# A helical minibinder against an Arthrobacter Hpt domain protein

The target, an Hpt domain-containing protein from Arthrobacter: MLPLILSPQGRVPLIDHNTLLTLADQLDNPSAVKAFILDFIHVWDERFTRLADTVSRRDHAAAMEAVLSVRTSSMMVGAARLASLASTLEESVRLNDLSGAADILPSVEACGIQTIRELALCSEAVLG

The starting binder, 84 residues long: NKKEIIEKIIDLLYKIYYLIQFKFDFKIFILKFKIRKASSSSSSSSKKIKKLRKKLKILKKIREILKKAFRKVYRFLQEKAEKN

The two are predicted to dock like this:
């Protein structure tokens, strides 16, 4: 077992495959799951950039809306670790700790990149 | 006290908005997928595609209105909590 206990988010799987299976059942179409994943991948950079911008500007209301967007989209696509990090950042914003929120942003960015790479692999496996 | 009550109202507002946003995002995705499938199928009419695109445009507009309303109400309540 590799030591993945440095943070609580390290124990959460990067992708929750049960979420993807549930999505496939709801959409009754494997190509719909791929489309959903690709939509998430294509939008991610804009979504993260908006979150980072609202936090750096200390726009509390906009930051709450932006972090919700990250959490919601991550939950829909099964990006469990990213959703967990977004929840941690959300808590900092709720506590009026935008400096703490800013400190979490590099972890969100790194996890987002890792998530996109894994989702791209998942989308090809669903088709193949 | 007043500050605690306002903060509870803010938390409730956020939870309600979360549920509404989740529902709109899912509906918008479903429409995007339907449009993609219809556009790639030779059997789908352009009238059906236009109808779906109009519905998508309307839902996106409503979602943006709700985002703006949320930010306005959140800012108001946050300012009121800070004064108490």
């Amino acid at each position: 077992m590799l030591p993945l206990i440095l943070s609580p988010q390290g124990r959460v799987p990067l992708i929750d495959h049960n979420t993807l299976l549930t999505l496939a059942d709801q959409l009754d179409n494997p190509s719909a799951v791929k489309a959903f994943i690709l939509d998430f991948i294509h939008v991610w950079d804009e979504r993260f950039t908006r979150l980072a911008d609202t936090v750096s500007r200390r726009d509390h209301a906009a930051a709450m809306e932006a972090v919700l967007s990250v959490r919601t989209s991550s939950m829909m696509v099964g990006a469990a670790r990213l959703a967990s990090l977004a929840s941690t950042l959300e808590e900092s914003v709720r506590l009026n700790d935008l400096s703490g929120a800013a400190d979490i942003l590099p972890s969100v960015e790194a996890c987002g990149i890792q998530t996109i790479r894994e989702l791209a692999l998942c989308s090809e496996a669903v088709l193949g | 006290n007043k500050k605690e009550i306002i903060e509870k109202i803010i938390d409730l507002l956020y939870k309600i908005y979360y549920l509404i946003q989740f529902k709109f995002d899912f509906k918008i995705f479903i429409l995007k997928f339907k449009i993609r499938k219809a556009s790639s199928s030779s059997s789908s009419s352009s009238k059906k595609i236009k109808k779906l695109r109009k519905k998508l445009k309307i839902l996106k507009k409503i979602r943006e209105i709700l985002k703006k309303a949320f930010r306005k109400v959140y800012r108001f309540l946050q300012e009121k909590a800070e004064k108490n």

The site is mostly helical. The binder's first helix runs across target Met64, Leu68, Thr72 and Met76 and on to Ala35 and Phe36. Its second helix covers target Asp59 through Glu65.

All structures here are computer models, and every effect on binding is predicted by scoring them, not measured. Each trial makes one mutation in the baseline, the best binder so far.

## The binder's tip and the patch around target Ala61

What happens on changing lysine 2 to isoleucine, where the binder has no stable contact with the target? Predicted affinity is essentially unchanged, and the mutation is dropped. Ile2 finds no partner either, presumably lying too far away to matter.

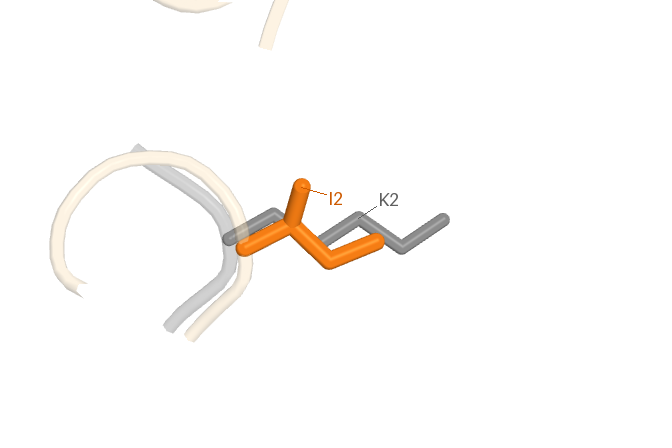
Lysine 2 to isoleucine, with the old side chain gray and the new one orange; target residues, blue in the close-ups, are too distant to appear. Each close-up shows one of several predicted models, with close polar atoms joined by dashes; some don't hold up in repeat predictions, and the text doesn't count them.

Binder Tyr74, in the second helix, rests against target His60, Ala61 and Met64. What does tyrosine 74 to phenylalanine do? The variant is predicted to bind worse, so tyrosine stays. Phe74 touches the same residues, while binder Arg71 loses its salt bridge to target Glu65. The hydroxyl may suit this partly polar spot, but the contacts show no clear role for it.

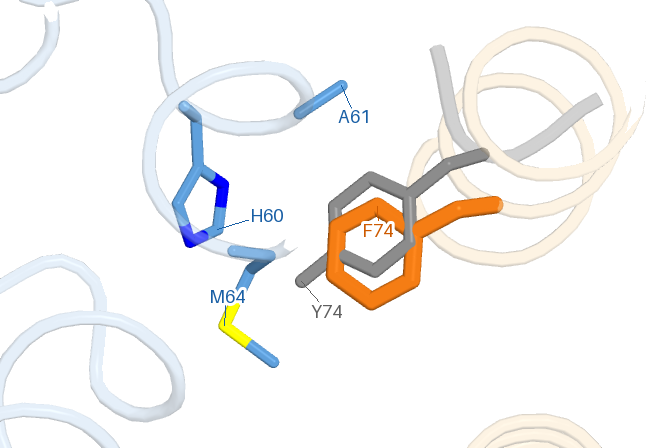
Tyrosine 74 to phenylalanine, beside target His60, Ala61 and Met64.

Next door, binder Arg75 forms a salt bridge with target Asp59 and touches Ala61. How does arginine 75 to proline fare? It is far less likely to bind, by the model, and is discarded. The binder can no longer be placed with confidence. Proline removes the positive charge and cannot donate a helical backbone hydrogen bond, and either loss could be responsible.

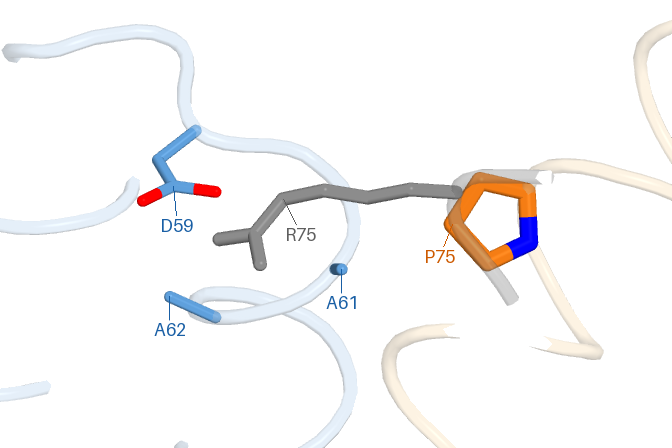
Arginine 75 to proline, near target Asp59, Ala61 and Ala62.

## The first helix, from target Leu68 to Ala35

What about tyrosine 17 to histidine, at a binder position lying against target Leu68? The two are about level by the score, and the baseline stands. His17 still reaches Leu68, so a smaller ring seems sufficient. Binder Arg71 again loses its salt bridge to target Glu65, which suggests that this loss alone does not explain the Phe74 result.

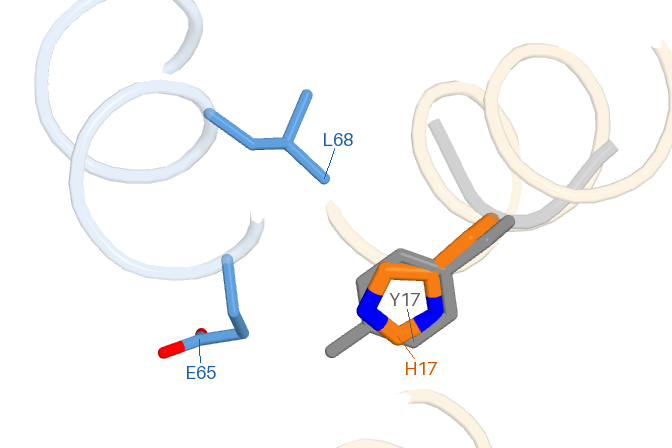
Tyrosine 17 to histidine, with target Glu65 and Leu68.

Binder Asp25 sits against target Met76. What comes of aspartate 25 to leucine? Predicted binding hardly moves, and aspartate stays. Leu25 touches target Thr72, Ser73 and Met76, and binder Phe26 also reaches Met76. A nonpolar side chain ought to suit methionine, yet the added contact brings no clear gain.

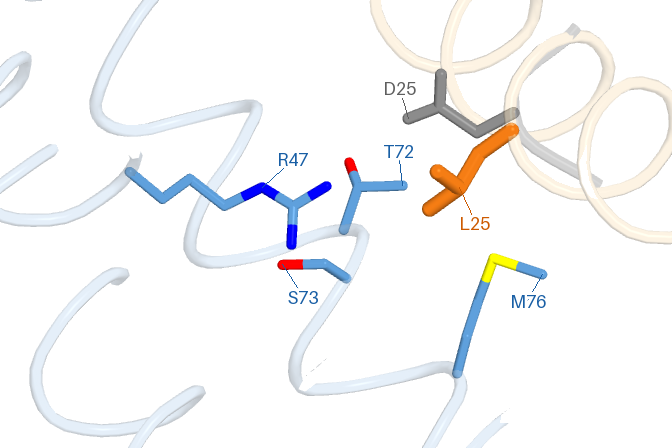
Aspartate 25 to leucine, with target Thr72, Ser73 and Met76.

Binder Phe22 lies on target Thr72 and Met76. How does the design respond to phenylalanine 22 to proline? Predicted affinity increases greatly, and this becomes the baseline. Pro22 keeps the Thr72 contact, and binder Asp25 leaves Met76. Binder Gln21 now hydrogen-bonds to target Thr72, while binder Phe26 settles against target Phe36 and Met76. Removing the bulky ring, or bending the helix with proline, may let the neighboring side chains fit more closely.

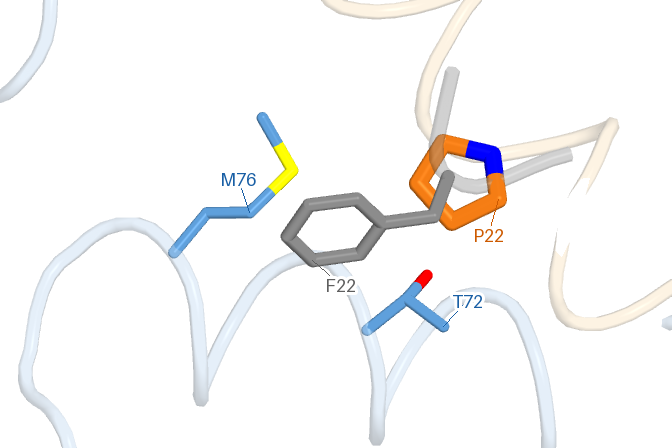
Phenylalanine 22 to proline, beside target Thr72 and Met76.

Further along, binder Phe33 covers target Ser31, Ala32 and Ala35. What is the effect of phenylalanine 33 to isoleucine? The variant is predicted to bind much worse and is rejected. Ile33 reaches only Ala32. Binder Phe26 also loses target Phe36, and binder Gln21 loses target Leu68. These small target side chains probably form a shallow surface that a broad ring covers better than a short, branched chain.

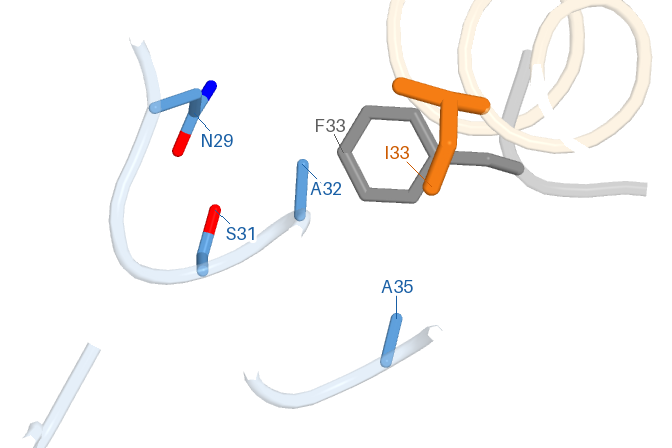
Phenylalanine 33 to isoleucine, with target Asn29, Ser31, Ala32 and Ala35.

## Around target Met64 and Glu65

Binder Tyr14 touches target Met64, Leu68 and Glu90 and hydrogen-bonds to Glu90. What follows from tyrosine 14 to phenylalanine? It is superior by the score and joins Pro22 in the baseline. Phe14 keeps all those neighbors without the hydrogen bond. Binder Glu7 and Ile10 gain contact with target Arg94, and binder Tyr17 hydrogen-bonds to target Glu65, though binder Gln21 loses its hold on target Leu68 and Thr72, and binder Tyr74 leaves target His60. A wholly nonpolar side chain may sit more comfortably beside methionine and leucine.

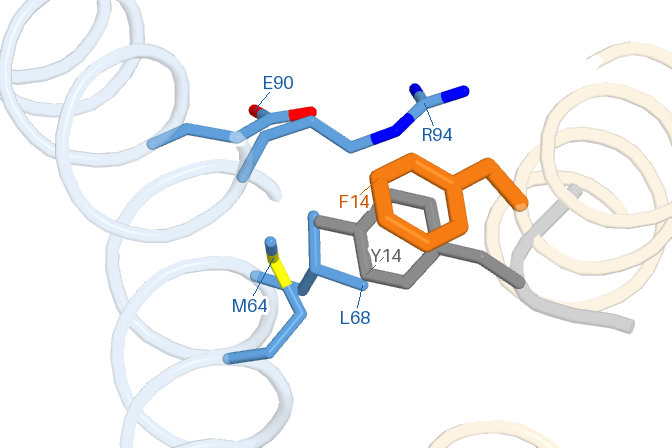
Tyrosine 14 to phenylalanine, among target Met64, Leu68, Glu90 and Arg94.

Binder Arg71 lies across target Ala61, Ala62 and Glu65. Does arginine 71 to isoleucine make a difference? The prediction is about the same, so arginine remains. Ile71 covers the same residues, and binder Arg63 takes over from Lys67 in pairing with target Glu65. Binder Pro22 and Asp25 lose contact with target Met76. Position 71 seems to serve mainly through its hydrocarbon portion.

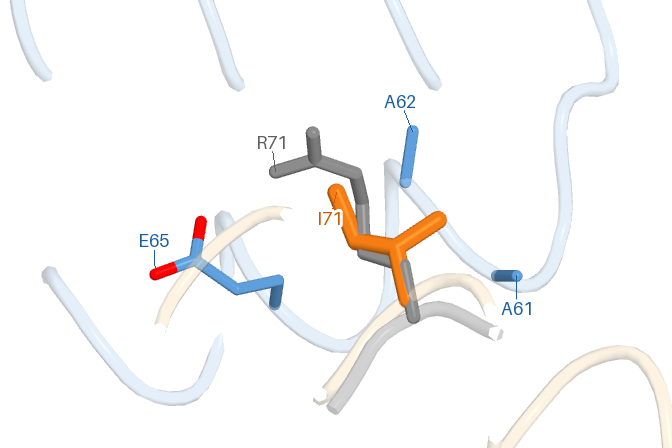
Arginine 71 to isoleucine in the binder, with target Ala61, Ala62 and Glu65.

On this baseline, binder Asp25 touches target Met76 again. How does aspartate 25 to leucine do in the new setting? Predicted affinity holds steady, and the mutation is not kept. Leu25 touches only Met76. Binder Tyr17 gains a hydrogen bond to the backbone of target Ser69, but both it and binder Tyr18 leave target Thr72. Position 25 appears indifferent to this swap in either setting.

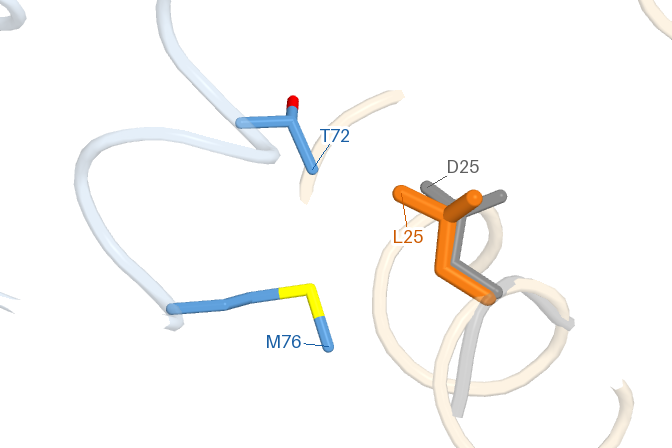
Aspartate 25 to leucine, near target Thr72 and Met76.

What happens with phenylalanine 14 to isoleucine, replacing the ring that meets target Met64, Leu68 and Glu90? The variant is predicted to bind better and becomes the baseline. Ile14 touches just Met64 and Leu68. Binder Gln21 regains its hydrogen bond to target Thr72, while binder Tyr17 loses its bond to target Glu65 and its contact with Thr72, and binder Tyr18 leaves target Leu68. The progression from tyrosine through phenylalanine to isoleucine suggests that this spot prefers a compact hydrophobic group and needs no contact with Glu90.

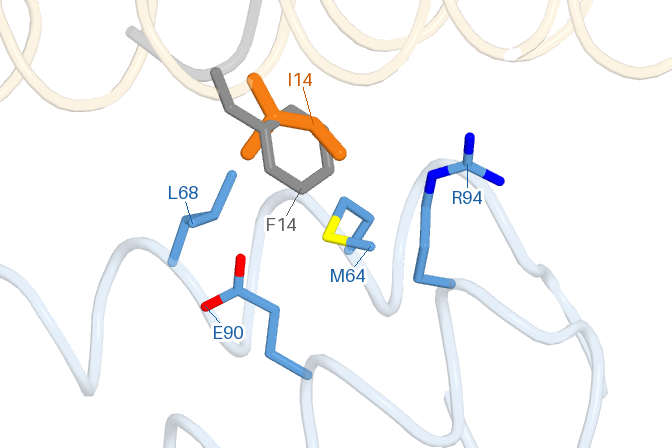
Phenylalanine 14 to isoleucine, among target Met64, Leu68, Glu90 and Arg94.

From the second helix, binder Phe70 meets target Met64, Glu65 and Leu68. What does phenylalanine 70 to tyrosine bring? Predicted affinity decreases, so phenylalanine stays. Tyr70 loses Met64, and binder Gln21 loses its bond to target Thr72. New hydrogen bonds from binder Tyr17 to target Glu65 and from binder Tyr18 to target Arg71 evidently do not compensate. As at position 14, a hydroxyl seems poorly suited to the patch formed by Met64 and Leu68.

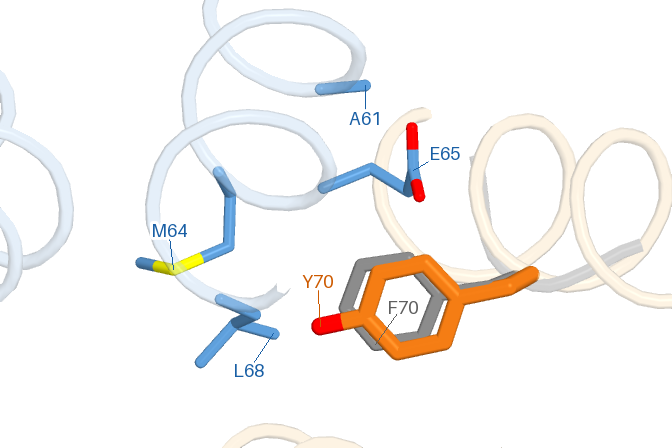
Phenylalanine 70 to tyrosine, with target Ala61, Met64, Glu65 and Leu68.

## Along both helices and their outer surfaces

Binder Ser39, late in the first helix, has no lasting target contact. What does serine 39 to lysine change? The model rates the two about equally likely to bind, and serine is retained. Even the longer, charged side chain finds no target partner.

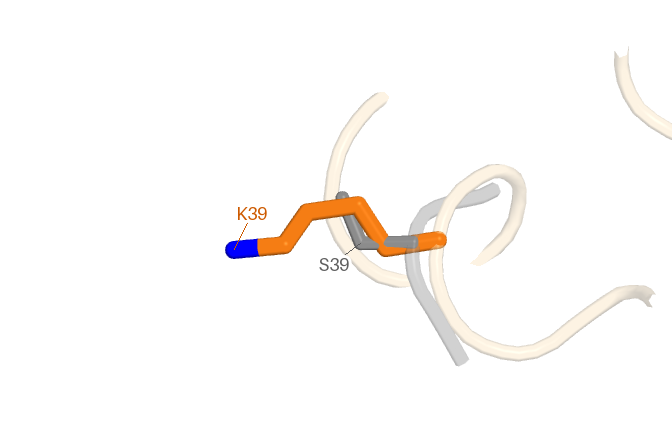
Serine 39 to lysine, with no target residue near enough to draw.

Binder Tyr17 now touches target Glu65 as well as Leu68. How does tyrosine 17 to histidine fare here? It is on a par with the baseline by the score and is set aside. His17 keeps only Leu68, and binder Gln21 loses its bond to target Thr72. Again, either ring appears adequate.

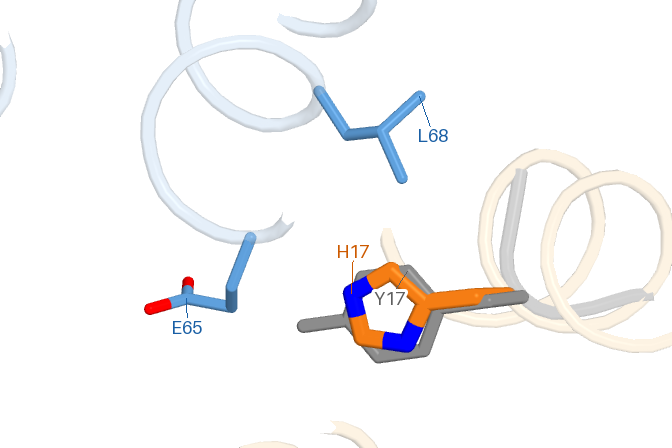
Tyrosine 17 to histidine, beside target Glu65 and Leu68.

What about tyrosine 18 to arginine, where the binder rests on target Arg71 and Thr72? Predicted binding stays much as it was, and so does the baseline. Arg18 forms a salt bridge with target Glu90 but also lies against the positively charged target Arg71, so attraction and repulsion may cancel. Binder Phe26 loses contact with target Phe36.

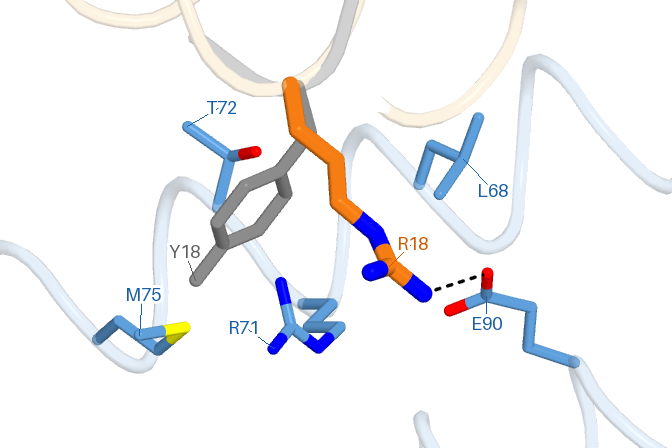
Tyrosine 18 to arginine, with target Leu68, Arg71, Thr72, Met75 and Glu90.

Binder Gln21 hydrogen-bonds to target Thr72. What results from glutamine 21 to leucine? The variant is predicted to bind about as well and is not adopted. Leu21 rests against Thr72, binder Asp25 returns to target Met76, and binder Phe26 leaves target Phe36. Threonine offers both a hydroxyl and a methyl group, which may be why either partner serves.

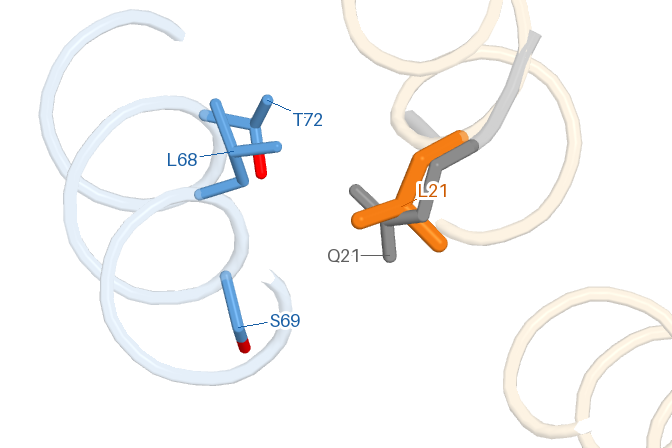
Glutamine 21 to leucine, near target Leu68, Ser69 and Thr72.

Does isoleucine 62 to lysine matter, at a second-helix position with no consistent target contact? Predicted affinity shows no real shift, and isoleucine stays. Lys62 also remains clear of the target, so its charge probably has little to act on.

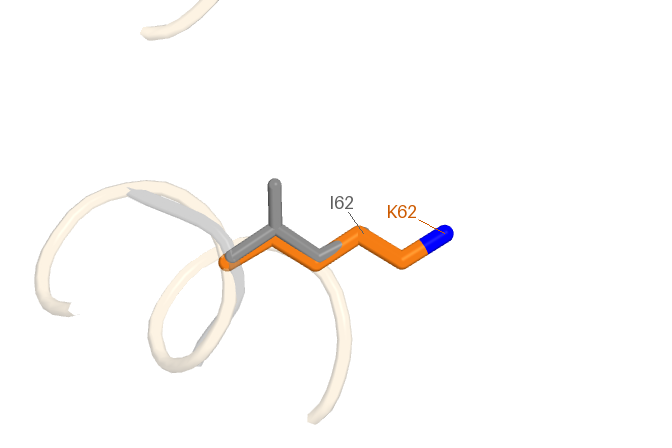
Isoleucine 62 to lysine, with no target residue close enough to show.

In this baseline, binder Arg71 touches target Ala61, Ala62 and Glu65 and forms a salt bridge with Glu65. What does arginine 71 to isoleucine do now? The result is again roughly even by the score, and arginine is kept. Ile71 preserves the packing without the salt bridge. Binder Tyr17 gains a hydrogen bond to target Glu65, while binder Gln21 loses its bond to target Thr72. The charge at position 71 appears dispensable.

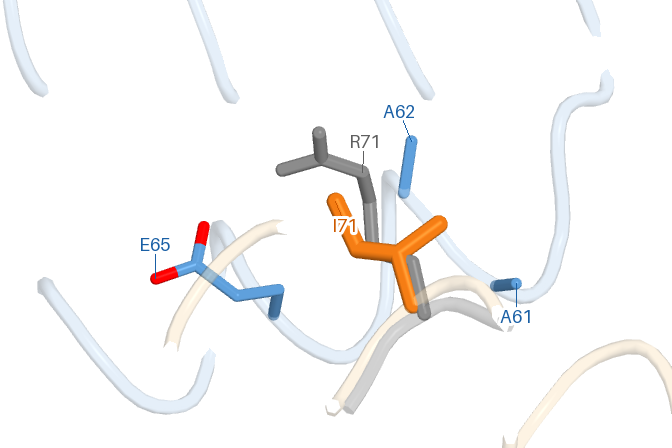
Arginine 71 to isoleucine in the binder, beside target Ala61, Ala62 and Glu65.

Binder Phe29 nestles against target Leu27, Ala35 and Phe36. How does phenylalanine 29 to leucine compare? Predicted binding is nearly the same, and the baseline is unchanged. Leu29 touches target Phe36 and Asp39, and binder Ile30 also reaches Phe36, perhaps making up for the missing ring.

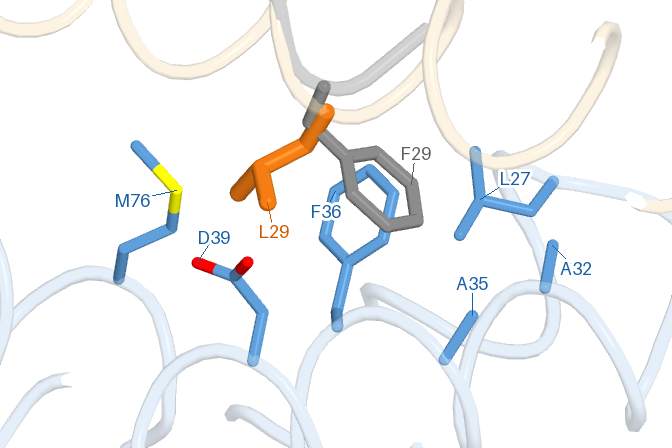
Phenylalanine 29 to leucine, with target Leu27, Ala35, Phe36 and Asp39.

## The whole interface

The best design carries tyrosine 14 to isoleucine, reached by way of phenylalanine, and phenylalanine 22 to proline. It is predicted to bind far better than the starting binder, and its interface is modelled with confidence.

Its sequence: NKKEIIEKIIDLLIKIYYLIQPKFDFKIFILKFKIRKASSSSSSSSKKIKKLRKKLKILKKIREILKKAFRKVYRFLQEKAEKN

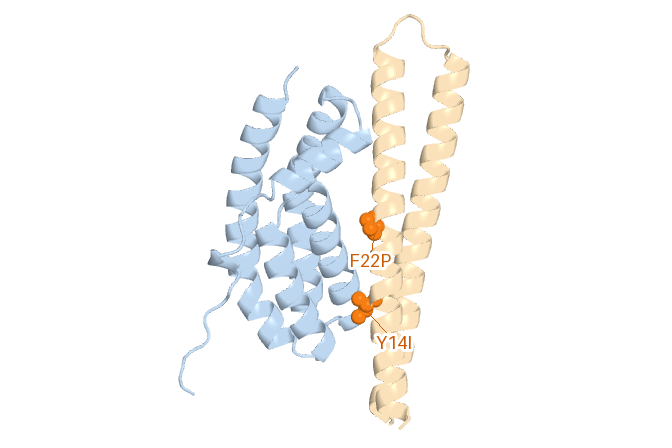
The final complex, with the target pale blue, the binder pale orange and the side chains that differ from the start as orange spheres.

The predictions favor nonpolar cover for target Met64 and Leu68, with a compact isoleucine at binder position 14 and phenylalanine at 70. Beside target Thr72 they strongly prefer proline to phenylalanine at binder position 22, with binder Phe26 lying against target Leu27, Phe36 and Met76. The shallow surface at target Ser31, Ala32 and Ala35 favors the broad ring of binder Phe33. On the second helix, the predictions support keeping Tyr74 over target Ala61 and Met64, and Arg75 paired with target Asp59.

Other salt bridges border the modelled interface, from binder Glu7 and Asp11 to target Arg94 and from binder Lys32 to target Asp39, but no trial tests them directly. Binder positions 17, 18, 21, 25, 29 and 71 tolerate the substitutions tried, as do 2, 39 and 62 away from the target, so an extra contact or salt bridge is no guarantee of better predicted binding.

The choices to avoid, by the model, are tyrosine at binder positions 14 and 70, phenylalanine at 22 and 74, isoleucine at 33 and proline at 75.